Stepwise changes to a nanobody against acylphosphatase

The target was acylphosphatase from Alphaproteobacteria: MSETRRVFRITVRGRVQGVGFRAFVAREAGRLALAGWARNCDDGAVEIVAAGPQGALQALVEAARRGPPAGRVDDLRAEETNEAALVERRGDLEF

The starting nanobody, numbered sequentially rather than by an antibody scheme, was: QWQLVESGGGLVQAGGSLRLSCTASGFTLSSNVMGWYRQTAGNEREWVAFIAREGYTFYADSVKGRFTISRDNAKNTVYLQMNSLKPEDTAVYYCAAYRKGSDSISWGQGTPVTVSS

Predicted starting complex, target first:
Amino acid sequence: MSETRRVFRITVRGRVQGVGFRAFVAREAGRLALAGWARNCDDGAVEIVAAGPQGALQALVEAARRGPPAGRVDDLRAEETNEAALVERRGDLEF
Amino acid sequence: QWQLVESGGGLVQAGGSLRLSCTASGFTLSSNVMGWYRQTAGNEREWVAFIAREGYTFYADSVKGRFTISRDNAKNTVYLQMNSLKPEDTAVYYCAAYRKGSDSISWGQGTPVTVSS
Repeated sequence: MSETRRVFRITVRGRVQGVGFRAFVAREAGRLALAGWARNCDDGAVEIVAAGPQGALQALVEAARRGPPAGRVDDLRAEETNEAALVERRGDLEF
Repeated sequence: QWQLVESGGGLVQAGGSLRLSCTASGFTLSSNVMGWYRQTAGNEREWVAFIAREGYTFYADSVKGRFTISRDNAKNTVYLQMNSLKPEDTAVYYCAAYRKGSDSISWGQGTPVTVSS
């Protein structure tokens, strides 16, 4: 029996750009065997798209809510999406 | 053809312990992220514990401090040590394997665990 991997889009707001947030997320995602990417948004947010097992995705959400030491997360939204989101952004900080 | 085979389930009194085993054949555990999930009747499977290829471990909040995932690469086996069991831990426990980049998760057959009060 097998189950299709899931894809989450996570949007993080606060003091999250210029503080190592994307590198922190990429490191945590690597430990969790998640594939995806993270980017800085023009409005100051960080957007993350990650794919993998549901438990690993939830662990990434929890890690992102904490963030790196230099950051401060004021708001986090996570929602399930589909594989198309993975190809929306290529060549940035991928993992 | 690969398979995952769970064992070690059974009936145990609350406060007791069980050790679940999951042996892989047809592939090497070290190439995969391995995990344990559990399912009660009428509900979706919930993840319990995860062990990455590099040995990092992750746990659901409901089992932190009570359950320990580990692996023995020589035996191609992953374990779930379950201590301080509660009736809420009653479920069928499934071993799972995931390779980064795959679009699917591979499951074992499940091993039932019943924790009596």

Every structure and binding outcome described here was predicted by computation, and none was measured.

The first step changed binder Ser104 to Asp in CDR3. According to the structural model, this greatly increased binding. The serine had only grazed target Ser2 through Arg5, whereas the aspartate rested against target Ser2 and hydrogen-bonded to it. The fit also shifted elsewhere: framework Tyr37 met target Gly55 and framework Trp47 met target Gln58 and Ala59, while binder Val33, Phe50 and Tyr98 gave up some packing. The gain may have owed as much to this reseating as to the new bond. Asp104 entered the baseline.

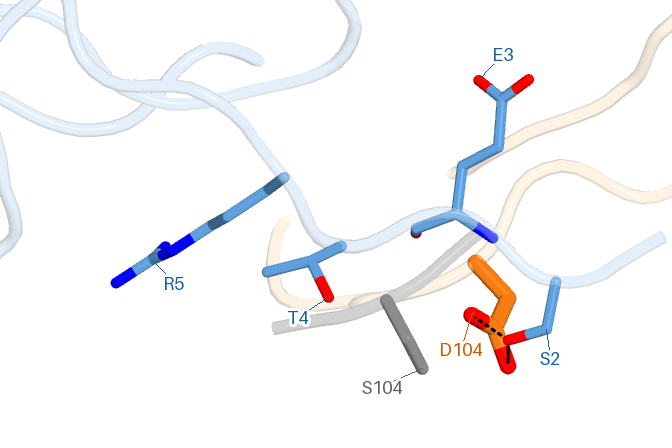
Ser104 to Asp, with the old side chain in gray, the new one in orange, and target Ser2, Glu3, Thr4 and Arg5 in blue. In every panel, a dashed line is a polar contact in that particular model; the text goes by what most predictions agree on, which may be fewer bonds.

The second step combined Ala52 to Ser in CDR2 with Lys100 to Ala and Asp103 to Tyr in CDR3. I read the prediction as a large loss for binding. In the baseline, binder Ala52 had touched target Arg31, and binder Lys100 had lain against target Ala33 and Ala35. Shortening the lysine plausibly removed useful packing, but the variant could not be placed reliably on the target, and no single change could be blamed. The set was dropped.

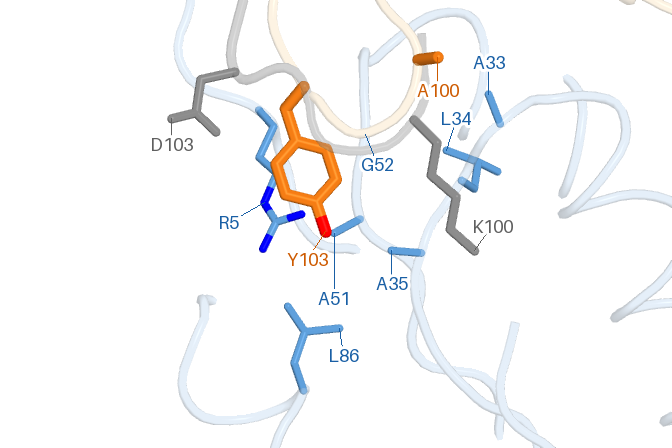
Asp103 to Tyr and Lys100 to Ala, overlaid on the baseline pose near target Arg5, Ala33 and Ala35.

With Ala52 to Trp, Phe58 to Val and Lys100 to Gln together, binding was expected to fall far below the baseline, which was kept. CDR2 Phe58 had covered target Arg31, Leu32 and Ala59. Valine offers much less surface there, and tryptophan at position 52 might have crowded target Arg31. Without a dependable model of the complex, both ideas remained guesses.

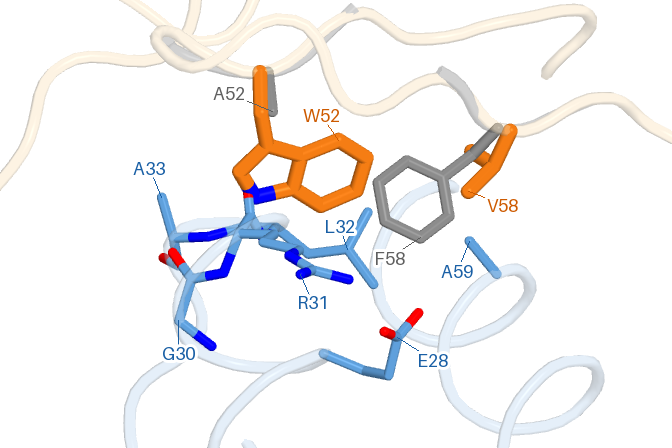
Ala52 to Trp and Phe58 to Val, overlaid on the baseline pose near target Glu28, Arg31, Leu32 and Ala59.

For Asp103 to Lys alone, the predicted effect on binding was strongly unfavorable. The lysine formed a backbone hydrogen bond with target Arg5, which the aspartate had only brushed, and binder Ile105 formed one with target Glu3. However, binder Tyr98 traded its hydrogen bond and packing with target Leu32 for contact with Arg5 and Gly52, and binder Asp104 lost its bond to target Ser2. A positive charge near the target's arginine may have displaced the loop. Asp103 stayed.

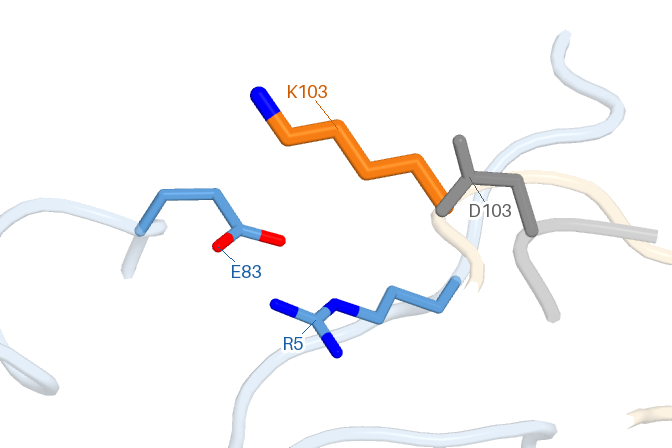
Asp103 to Lys, with target Arg5 and Glu83.

The CDR2 combination of Ala52 to Ser, Arg53 to Thr and Phe58 to Asp was predicted to reduce affinity sharply compared with the baseline. No trustworthy bound arrangement emerged, and the set was discarded. Binder Arg53 had scarcely reached target Gly30, so suspicion fell more naturally on position 58, where a charge replaced a ring beside hydrophobic target Leu32. The step did not isolate that change, however.

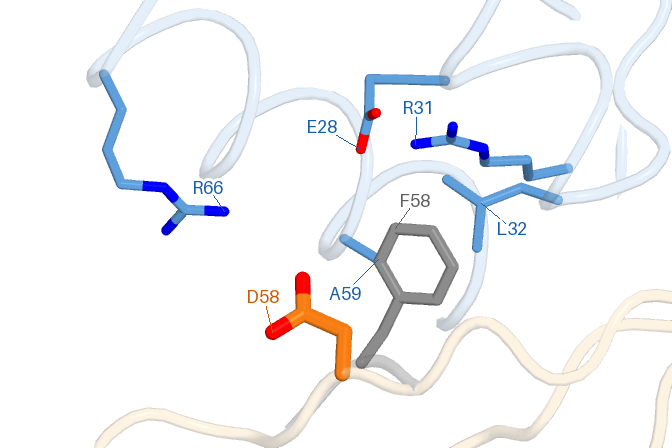
Phe58 to Asp, overlaid on the baseline pose near target Glu28, Arg31, Leu32, Ala59 and Arg66.

Next came Ala52 to Ser by itself, which increased binding according to the model. Serine leaned on target Arg31 as alanine had, while binder Asp104 lost its hydrogen bond and packing with target Ser2. These contacts did not explain the gain. The result did suggest that the serine's companions had caused the earlier losses, showing how a combination can hide a useful change. Ser52 joined Asp104 in the baseline.

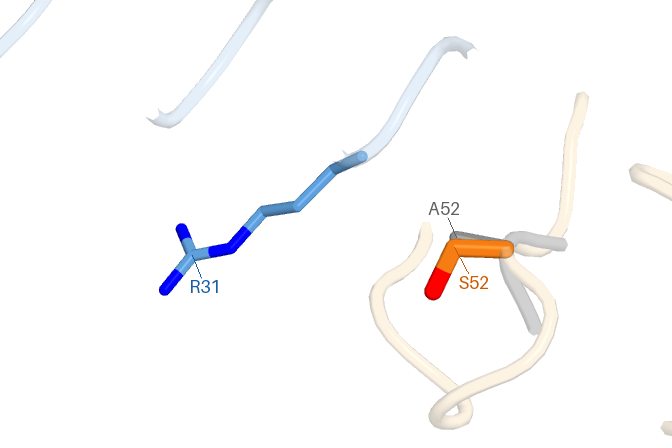
Ala52 to Ser, with target Arg31.

Ser102 to Arg, as I read the prediction, was a non-event for binding. Neither side chain at this CDR3 position kept in contact with the target, so the added charge presumably had nothing to act on. Ser102 was retained.

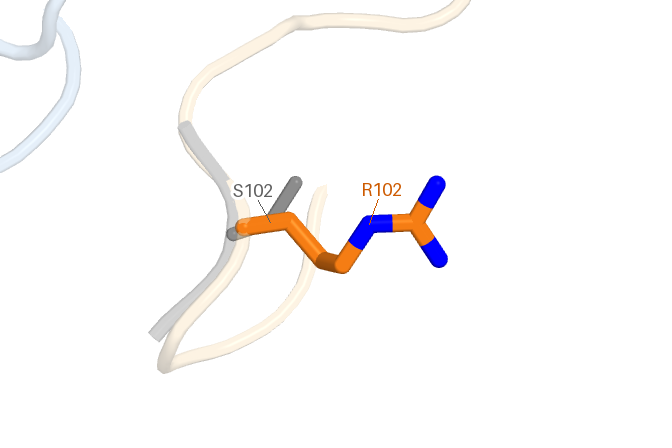
Ser102 to Arg, with no target residue near enough to be drawn.

Once CDR3 Tyr98 was changed to Met, binding was expected to drop steeply from the baseline. The tyrosine had hydrogen-bonded to the backbone of target Leu32 while lying across Leu32, Ala33 and Pro53. Methionine kept only the Pro53 contact, and new packing by binder Val33 and Phe50 did not compensate. The site appeared to reward a broad ring tipped with a hydrogen-bonding group, and Tyr98 stayed.

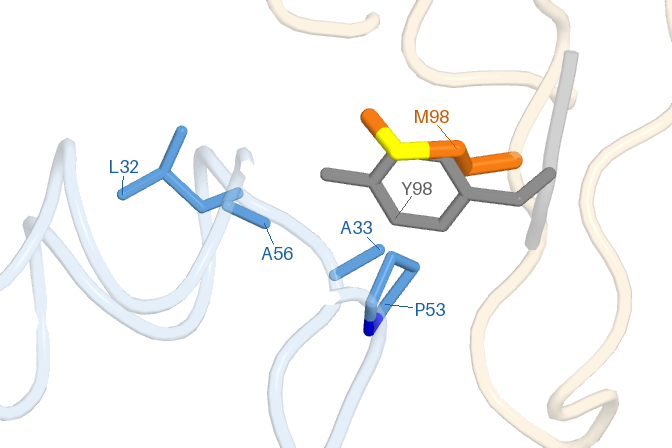
Tyr98 to Met, with target Leu32, Ala33, Pro53 and Ala56.

For Asp104 to Asn, the computed effect on binding was neutral. By this stage the aspartate merely skimmed target Ser2 and Glu3, and asparagine did much the same, also brushing Thr4. A negative charge therefore seemed unnecessary here in this baseline, although Asp104 was kept.

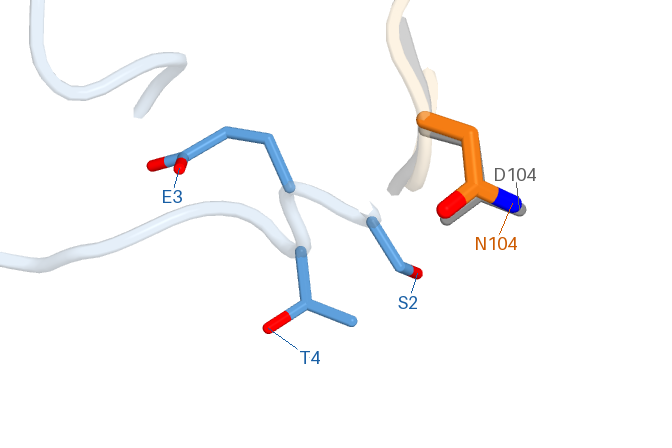
Asp104 to Asn, with target Ser2, Glu3 and Thr4.

Arg53 to Lys, compared with the baseline, was predicted to preserve affinity. The arginine's faint contact with target Gly30 disappeared, suggesting that it had contributed little. The change was not carried forward.

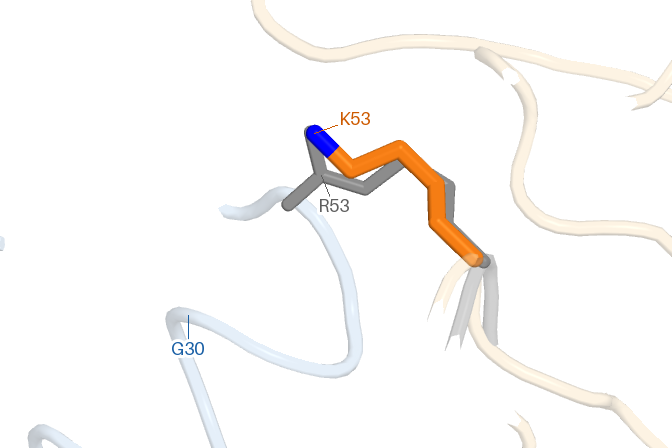
Arg53 to Lys, with target Gly30.

According to the structural model, changing CDR2 Tyr56 to Phe left binding essentially unaffected. Tyrosine had both pressed against target Arg31 and hydrogen-bonded to it, and phenylalanine kept only the packing. Aromatic rings pair well with arginine side chains, so the ring probably mattered more than the hydroxyl. The baseline kept Tyr56.

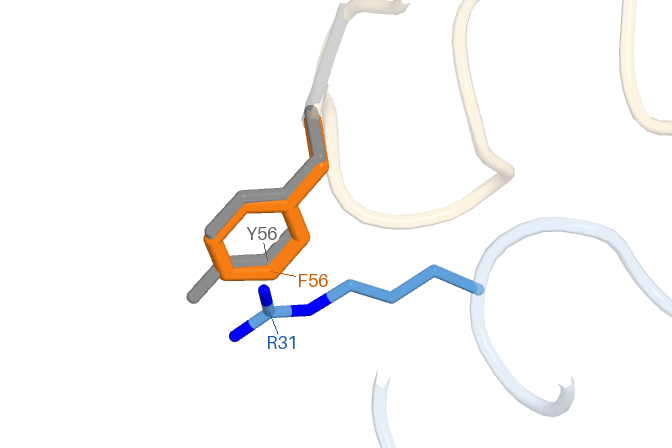
Tyr56 to Phe, with target Arg31.

At the same position, I took Tyr56 to Arg to be a large predicted loss for binding. The model found no convincing placement for this variant, so its contacts were unknown. Replacing the ring with a positive charge beside target Arg31 could have both removed packing and introduced repulsion. The change was rejected.

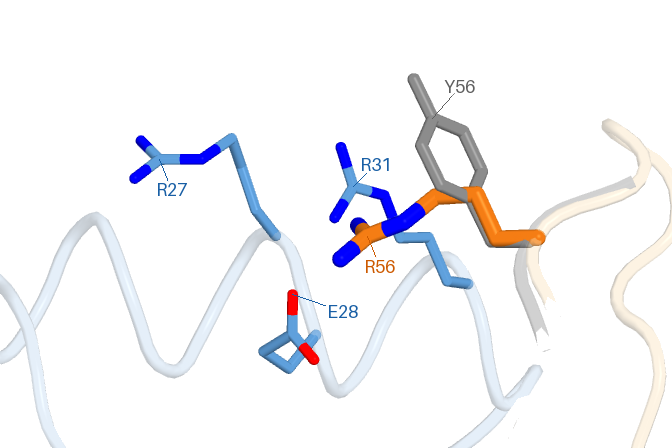
Tyr56 to Arg, overlaid on the baseline pose near target Arg27, Glu28 and Arg31.

With CDR2 Phe50 changed to Met, binding was expected to decrease relative to the baseline. Both side chains sat against target Gly55 and Ala56, so the contacts alone did not account for the difference. A rigid, flat ring may cover these small helix residues better than a flexible chain does. Phe50 remained.

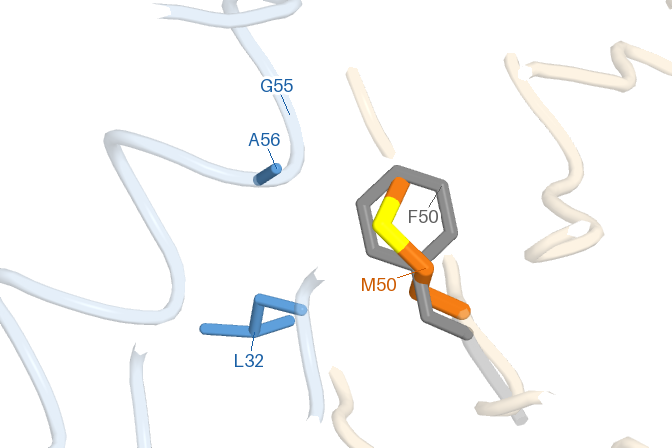
Phe50 to Met, with target Leu32, Gly55 and Ala56.

For Tyr59 to Arg in CDR2, the modelled effect on binding was neutral. Both residues made only glancing contact with target Glu62. Binder Trp47 gained contact with that glutamate, binder Phe50 took over target Ala59 from Phe58, and binder Asp104 returned to target Ser2. These shifts brought no net benefit, and the baseline stood.

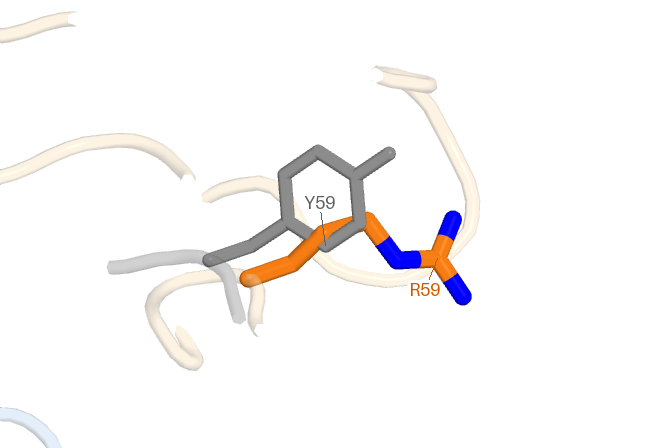
Tyr59 to Arg, with no target residue near enough to be drawn.

Tyr56 to Ile was predicted to reduce affinity greatly compared with the baseline. Isoleucine still touched target Arg31 but offered neither a ring nor a hydrogen bond. Farther away, binder Tyr98 lost its hold on target Leu32 and met Gly52, while binder Ile105 gained a backbone bond to target Glu3, echoing the Lys103 variant. Since phenylalanine had been tolerated, hydrophobicity alone seemed insufficient at position 56. The change was dropped.

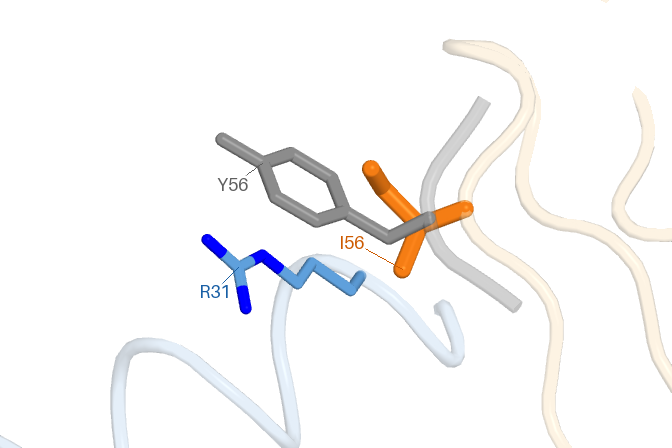
Tyr56 to Ile, with target Arg31.

According to the model, Tyr56 to Glu decreased binding. Glutamate kept the packing with target Arg31 and formed a salt bridge to it, but it also approached the like charge of target Glu28, and binder Phe58 lost contact with the arginine. The bridge may explain why the loss was milder than with arginine or isoleucine. Tyr56 again stayed.

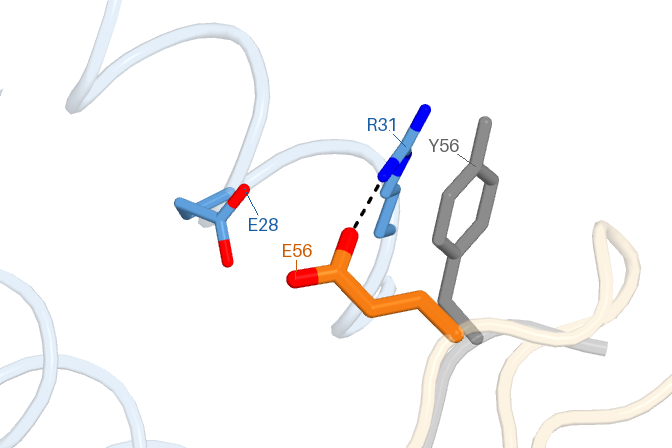
Tyr56 to Glu, with target Glu28 and Arg31.

The next step combined Asn32 to Tyr in CDR1 with Arg53 to Ile and Tyr59 to Val in CDR2. As I saw the prediction, this was a gain for binding. Binder position 32 had no lasting target contact before or after, position 53 lost its light touch on target Gly30, and position 59 still only grazed target Glu62. Nearby, binder Trp47 and Asp61 gained packing and a backbone hydrogen bond, respectively, with that glutamate, and binder Phe50 replaced Phe58 on target Ala59. The benefit was probably indirect and could not be assigned to one change. All three entered the baseline.

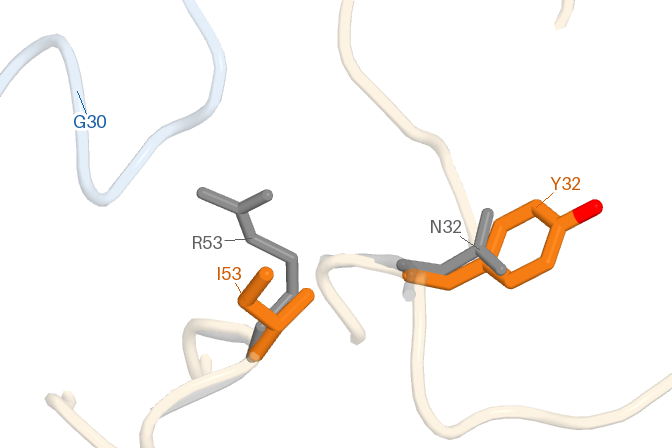
Arg53 to Ile and Asn32 to Tyr, with target Gly30.

Once Asp104 was changed to Gln, binding was expected to stay level with the baseline. The aspartate no longer held any consistent target contact, while the longer glutamine reached target Ser2. That touch near the end of the target chain apparently added little, and Asp104 was kept.

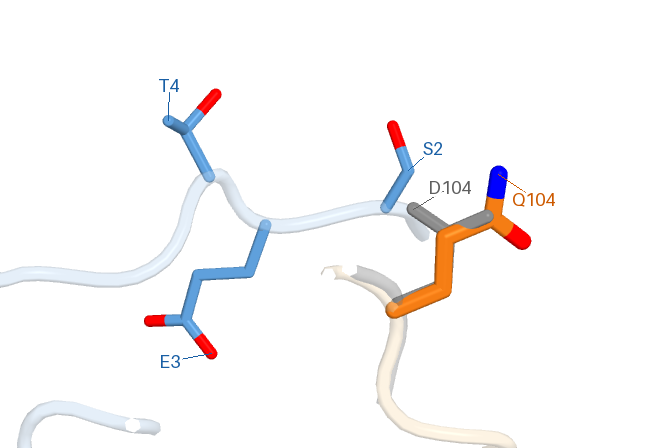
Asp104 to Gln, with target Ser2, Glu3 and Thr4.

The best design overall carried Asn32 to Tyr, Ala52 to Ser, Arg53 to Ile, Tyr59 to Val and Ser104 to Asp. It had a confidently modelled interface and was predicted to bind far better than the start.

Its sequence was: QWQLVESGGGLVQAGGSLRLSCTASGFTLSSYVMGWYRQTAGNEREWVAFISIEGYTFVADSVKGRFTISRDNAKNTVYLQMNSLKPEDTAVYYCAAYRKGSDDISWGQGTPVTVSS

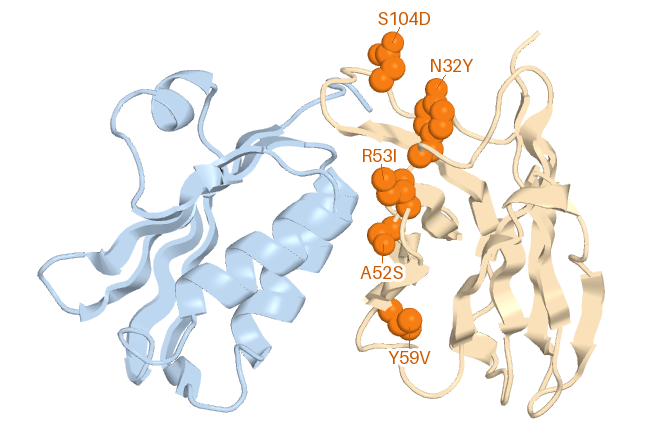
The whole final complex, with the target in pale blue, the binder in pale orange and the side chains that differ from the start as orange spheres.

Against this target, the predictions favored aromatic side chains spread over two helical patches. On one, binder Tyr56 and Phe58 flanked target Arg31, with Phe58 also reaching Glu28 and Leu32. Position 56 accepted either tyrosine or phenylalanine, while the evidence for Phe58 came only from its contacts and from combined changes. On the other patch, binder Tyr37, Trp47 and Phe50 covered the target helix from Gly55 to Glu62, with phenylalanine preferred to methionine at position 50. Framework Asp61 added a salt bridge to target Arg66, though the framework positions were never varied.

In CDR3, the predictions favored tyrosine at position 98, bonded to the backbone of target Leu32, since every variant seen to lose that bond fared much worse. Binder Lys100, lying on target Ala33 and Ala35, also looked worth preserving, although it was never changed alone. Serine was preferred to alanine at binder position 52 in CDR2. Aspartate was preferred to serine at 104, where asparagine and glutamine later served about as well, and positions 53, 59 and 102 tolerated substitution. The changes to avoid, by these predictions, were replacing the rings at binder positions 50, 56 and 98 with non-aromatic side chains, and placing positive charge at 56 or 103, near the target's arginines.